A minibinder against phosphinothricin acetyltransferase

Target, phosphinothricin acetyltransferase from Streptomyces: MHEIYETAVELVPAITDDLPGIVAIQNHTAATSHARFATRPHRMEERRDWFAQFAETGPYRMLVARRGNQVLGYACSQCYRDQDAFRETVEVSIGLGEDSRGQGLGTALYRALFGLLADEPVHVALAGIALPNDVSVALHRKFGFAEIGTFNEYAVKNGQYLSSLWMQRLQSTPFPGPDRSCLLP

Starting binder, 68 residues: MAVLIRAYGVEDAIIFLFRDGDGYFVRVIFKGRWRNFPAPNPEEIPEAERKAEALHRELLAEDALRRR

Co-folded model of the target and the binder:
Amino acid sequence: MHEIYETAVELVPAITDDLPGIVAIQNHTAATSHARFATRPHRMEERRDWFAQFAETGPYRMLVARRGNQVLGYACSQCYRDQDAFRETVEVSIGLGEDSRGQGLGTALYRALFGLLADEPVHVALAGIALPNDVSVALHRKFGFAEIGTFNEYAVKNGQYLSSLWMQRLQSTPFPGPDRSCLLP
Amino acid sequence: MAVLIRAYGVEDAIIFLFRDGDGYFVRVIFKGRWRNFPAPNPEEIPEAERKAEALHRELLAEDALRRR
């Protein structure tokens, strides 16, 4: 059957070979919108160092949506601050390739990411959303983020002051947590 | 320690394939609840995935009826 040999979209842990695709999305977003504050293309050495924080287990994860070797989008949970007090706090972000928007891929990536994080010691997820961005705000609300506040005009890009809305998701991980394998009584 | 191999979305659910030691399991998550389907050997993965997808379809149909 021809269908079984066509490349489907898979959500997978990112590997080093995915990094050029992830960085291409980040750089394109920065060049064409306010959604990323980078004023110059990211250097690959810096992005490789950044990428090293992500692992197969633990709170710091990077997922890609991939069709064959093509990265269509990514979602990650990264270290918020390198201080022990924040070890259960992550900052999440999501990026989609230009041709991949409007297809539910952001929802799928975040469902997978938060599905993985449910088994990890994550208490808080934070997201900083450059404004305006009604689509991203709506996506984060869908995943249980509440608006905390706006940092007004705290970034400068291309002669403009930019603001971010900060949103927070408290992950209800009980102590002791319920066994999530109990779909059946 | 279970390690994600891959996942895919089906409407309101995510189906995950995990490797756990020498074996595998498939997890379906629907509305904050989940169930695992074991696949002790790799050749059993497709059957575990079919079971997870079947459970998802049943849960989705039940949920649609409750919303009416």

The site comprised a target helix bearing R111, A112, G115, L116 and D119, a strand running from L11 to P13, the loop residues E56 and T57, and the tail around L183. The binder's first strand formed a backbone hydrogen bond with the target strand, its second and third strands faced the helix, and its fourth met the tail.

All structures here were predicted, and every verdict on binding was computed from their interfaces rather than measured. Each design was made by mutating the parent sequence, meaning the best binder up to that point, and was compared with it.

1. I14A with R33I made the design far less likely to bind, by the model. In the parent sequence, I14 on the second strand lay against target R111 and A112, and R33 on the fourth against target L183. The mutant could not be placed reliably. Shortening I14 plausibly removed nonpolar cover from the helix, although the two mutations were not tested separately.

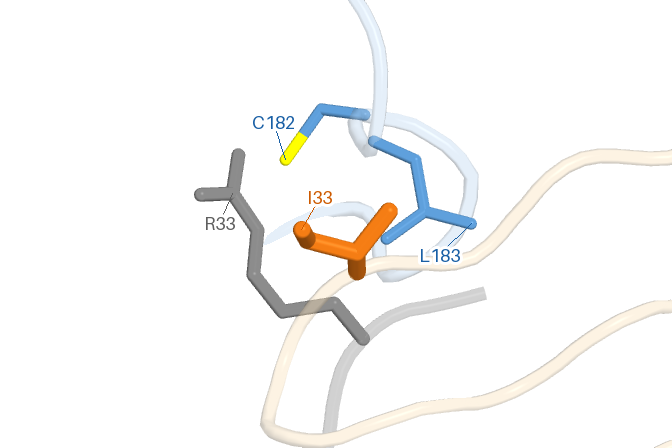
R33I laid onto the parent's pose near target C182 and L183, with the old side chain gray, the new one orange and target residues blue. In every panel, a dashed line is a polar contact in that particular model; only those that persist from model to model count as bonds in the text.

2. R33Q and R35A left predicted binding about the same, and the parent sequence was retained. Q33 rested on target L183 as arginine had, while A35 gave up the contacts with target L183 and L184. Neither fourth-strand arginine therefore appeared essential.

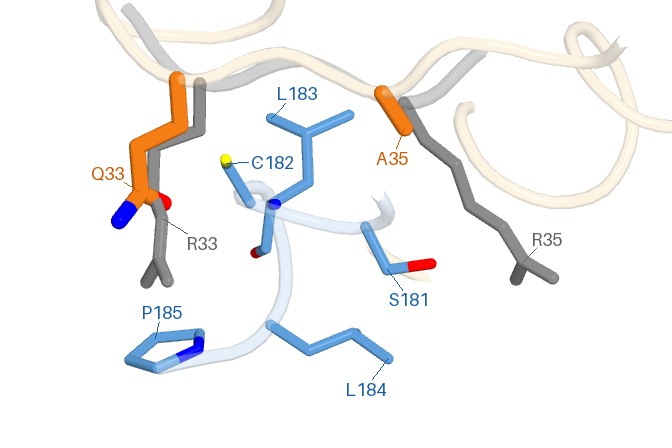
R33Q and R35A beside target residues S181 to P185.

3. The combination of I5L, D12M and I14F was expected to give a much weaker binder. I5 on the first strand had only grazed target V12 and P13, as the loop residue D12 had target R111, whereas I14 sat against the target helix. No dependable complex emerged. An aromatic ring may have crowded target R111 and A112, but the other mutations could have contributed.

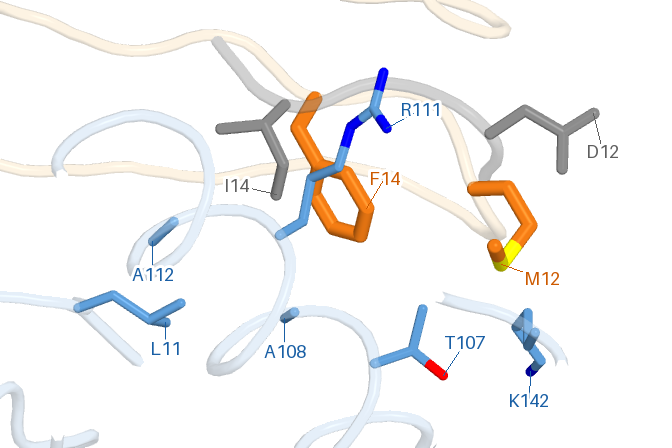
I14F and D12M among target residues including L11, A108, R111 and A112.

4. With D12E and R27G, binding became far less likely in the model, which found no convincing arrangement. D12 had been at the fringe of target R111, while R27 on the third strand formed a salt bridge with target D119. Glycine cannot supply that charge and tends to destabilize strands, making R27G a reasonable suspect, though the longer acid at position 12 was not cleared.

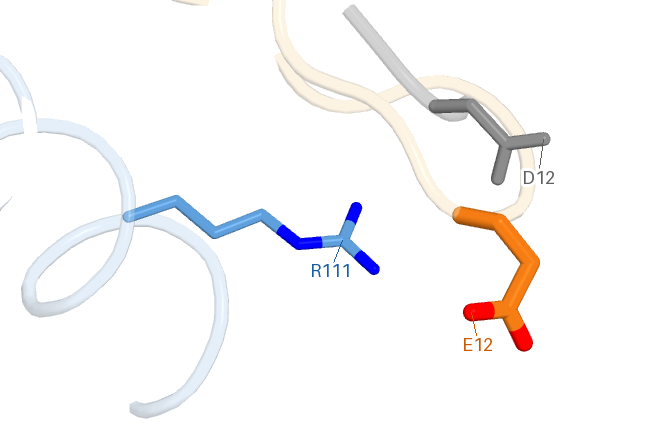
D12E next to target R111.

5. Pairing D12E with F16Q also produced a much weaker predicted binder. F16 on the second strand had covered target A112, G115 and L116, where small residues leave room for a flat ring beside a leucine. A polar amide probably suited this patch poorly. The mutant's position was uncertain, however, and D12E again complicated the reading.

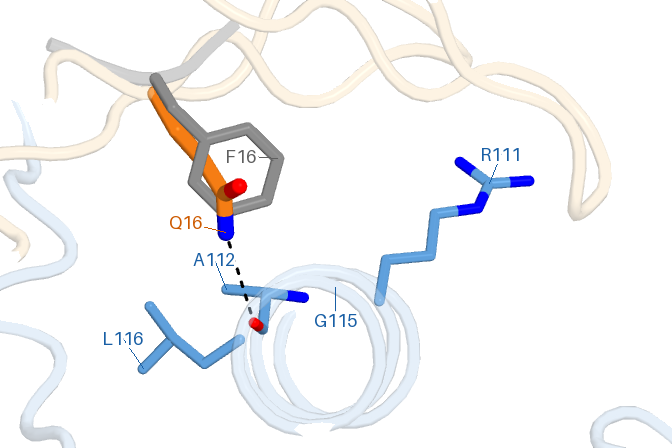
F16Q facing target R111, A112, G115 and L116.

6. A design carrying R33Q and W34V was about as likely to bind as the parent sequence, by the model, and was not adopted. W34 had lain along target D179, R180 and S181 and shared a backbone hydrogen bond with target L183. The binder shifted, and neither new residue kept a consistent contact, suggesting that this hold on the tail was dispensable.

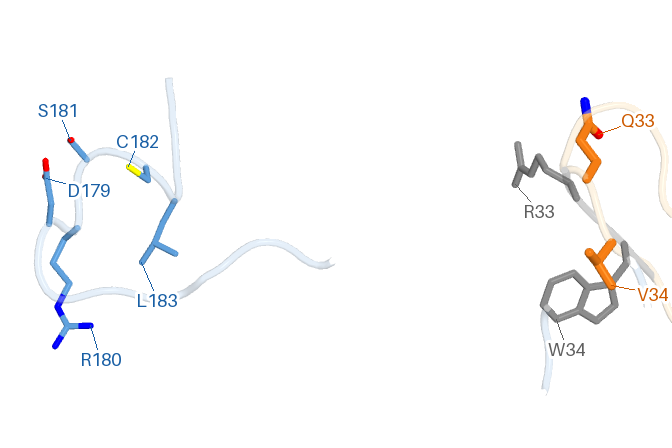
W34V and R33Q alongside target residues D179 to L183.

7. A7L and R27E together were expected to weaken binding greatly. A7 had provided the backbone hydrogen bond to target L11, and R27 the salt bridge to target D119. Leucine may have been too bulky where the strands met, and glutamate may have repelled D119. Without a trustworthy complex, both explanations remained inferences.

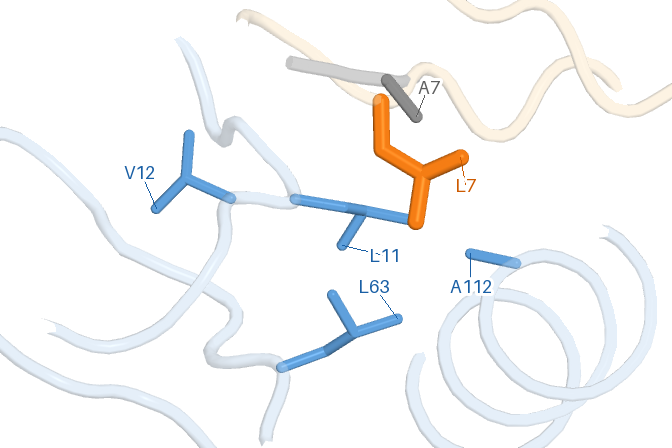
A7L laid onto the parent's pose among target L11, V12, L63 and A112.

8. The model judged the design with A7E and R33Y far less likely to bind and could not settle its placement. The contact between R33 and target L183 had seemed expendable in design 6, which pointed toward position 7 without excluding an effect of tyrosine. A charged side chain there would probably be costly to bury beside target L11.

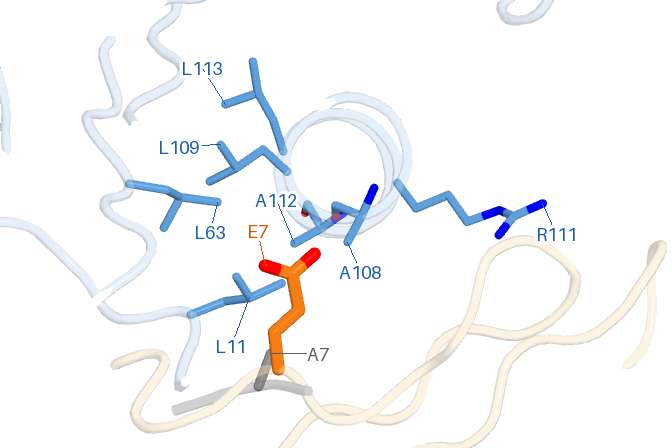
A7E laid onto the parent's pose near target residues including L11, L63, A108 and A112.

9. I5V with I29R was expected to be a stronger binder and became the parent sequence. V5 still only brushed target V12 and P13, and position 29 on the third strand traded a faint contact with target G115 for one with A118. The larger changes came elsewhere as the binder moved: its R6 gained a salt bridge with target E10, and its W34 settled on target G115 and hydrogen-bonded to D119. The benefit may thus have been indirect, and could not be assigned to either mutation alone.

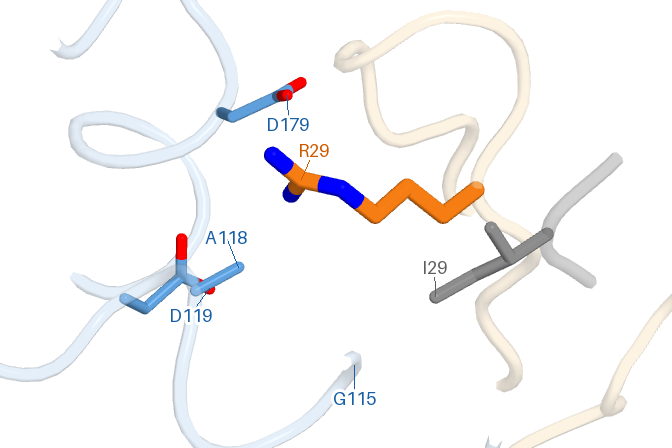
I29R near target G115, A118, D119 and D179.

10. Adding G9E and W34N made binding more likely, by the model, and both were carried forward. G9 on the first strand had lacked a stable contact, but in the repositioned binder E9 lay against target A108 and formed a salt bridge with R111. N34 barely reached target D119, surrendering the tryptophan's packing and hydrogen bond. The new charge pair plausibly outweighed that loss, although it was not tested alone.

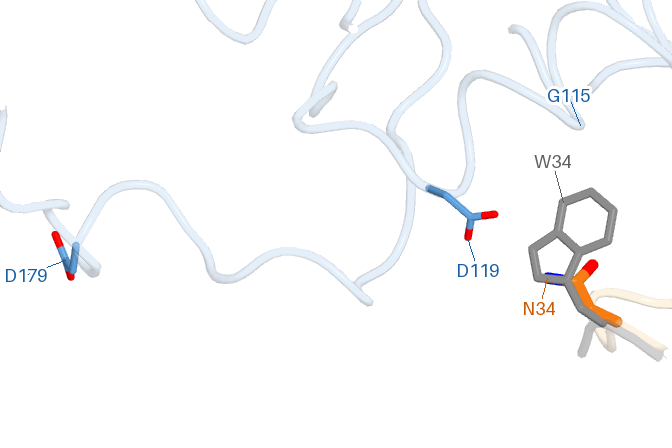
W34N with target G115, D119 and D179.

11. A much weaker binder was predicted for A2S, V5M and A7L. In the parent sequence, A2 skimmed target T57, V5 skimmed target V12 and P13, and A7 bonded to the backbone of target L11. The mutant had no well-defined binding mode. Every design that enlarged A7 had now fared badly, consistent with limited room there, though each carried other mutations.

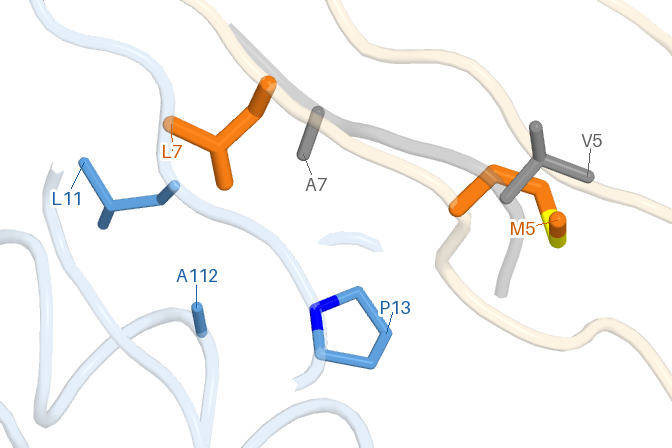
A7L and V5M beside target L11, P13 and A112.

12. F18I with R29K was less likely to bind, according to the model, and was set aside. F18 on the second strand had pressed against target L116, a contact that I18 did not maintain. K29 leaned on target G115, where arginine had lightly touched G115, A118 and D119. The loss of the ring's reach toward L116 was a plausible cause, for which the lysine contact apparently did not compensate.

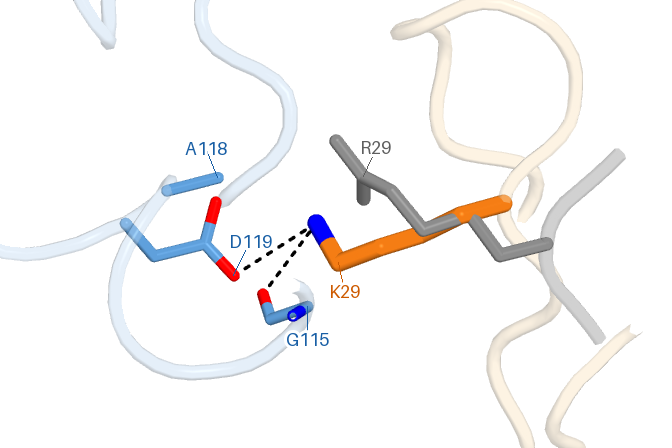
R29K next to target G115, A118 and D119.

13. L4S and D12N yielded a design expected to bind much more weakly. L4 on the first strand had spanned target P13 and L116, while S4 reached only L116. By this stage D12 engaged target R111 closely; N12 preserved the packing and backbone hydrogen bond but replaced the salt bridge with a hydrogen bond. Reduced nonpolar contact, the missing charge or both could have been responsible.

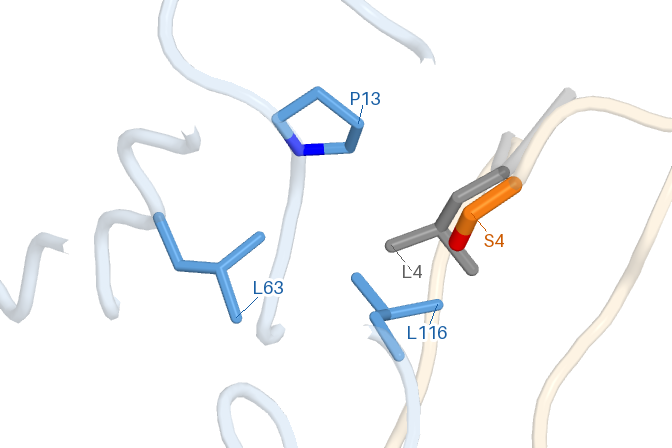
L4S among target P13, L63 and L116.

14. With V3H, A13G and L55K, the design was expected to be a stronger binder, and it became the parent sequence. V3 on the first strand had simply rested on target E56, whereas H3 hydrogen-bonded to it and also contacted T57. G13 came just within reach of target R111, and position 55, in the binder's helix, had no lasting target contact before or after. As the binder shifted, R29 closed onto target G115 and D12 lost its packing, hydrogen bond and salt bridge with target R111. Histidine's polar match to the loop offered the most direct explanation, though no mutation was isolated.

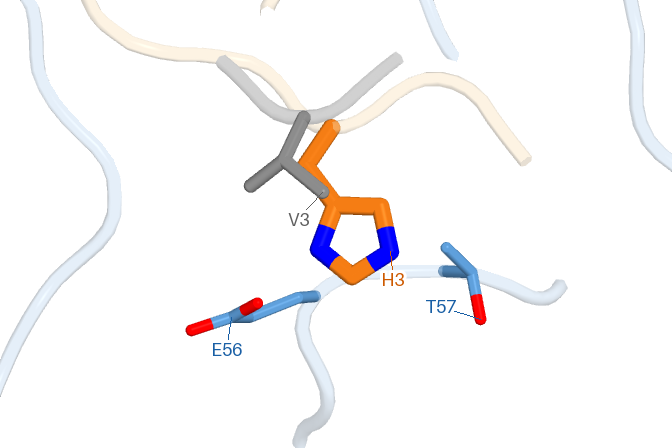
V3H beside target E56 and T57.

15. F16Q combined with N36D was far less likely to bind, by the model, and gave no reliable complex. F16 had still covered target A112, G115 and L116, and N36 on the fourth strand lay against target L183 and L184. Both mutations increased polarity beside nonpolar surfaces. The result echoed design 5 and supported a role for the ring, although F16Q never appeared alone.

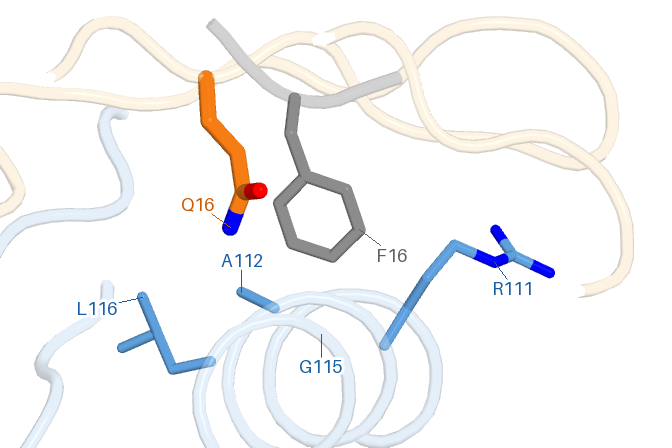
F16Q with target R111, A112, G115 and L116.

The best binder overall was design 14: MAHLVRAYEVEDGIIFLFRDGDGYFVRVRFKGRNRNFPAPNPEEIPEAERKAEAKHRELLAEDALRRR

It carried V3H, I5V, G9E, A13G, I29R, W34N and L55K. Its interface was modelled with confidence, and it was expected to be a far stronger binder than the starting sequence.

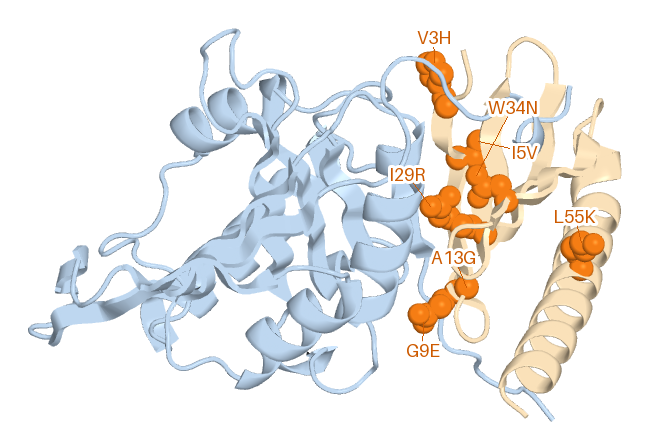
The final complex, with the target pale blue, the binder pale orange and side chains that differ from the start shown as orange spheres.

For this target, the predictions favored a nonpolar center: binder L4 against target P13 and L116, I14 against target R111 and A112, and aromatic rings at binder positions 16 and 18 covering target A112, G115 and L116 between them. They also favored a small residue at binder position 7, where the backbone bonded to target L11. Around this center, the preferred binder side chains complemented polar target residues, with a hydrogen-bonding histidine at 3 for E56, an acid at 9 for R111, and an arginine at 27 for D119. Binder positions 33 to 35 tolerated several smaller residues. The changes to avoid, as far as combined mutations could show, were bulk or charge at 7, polar residues at 4 or 16, a change of size at 14, loss of the ring at 18 and loss of the positive charge at 27. Replacing binder D12 also always accompanied a poorer prediction, although the best design did without its salt bridge.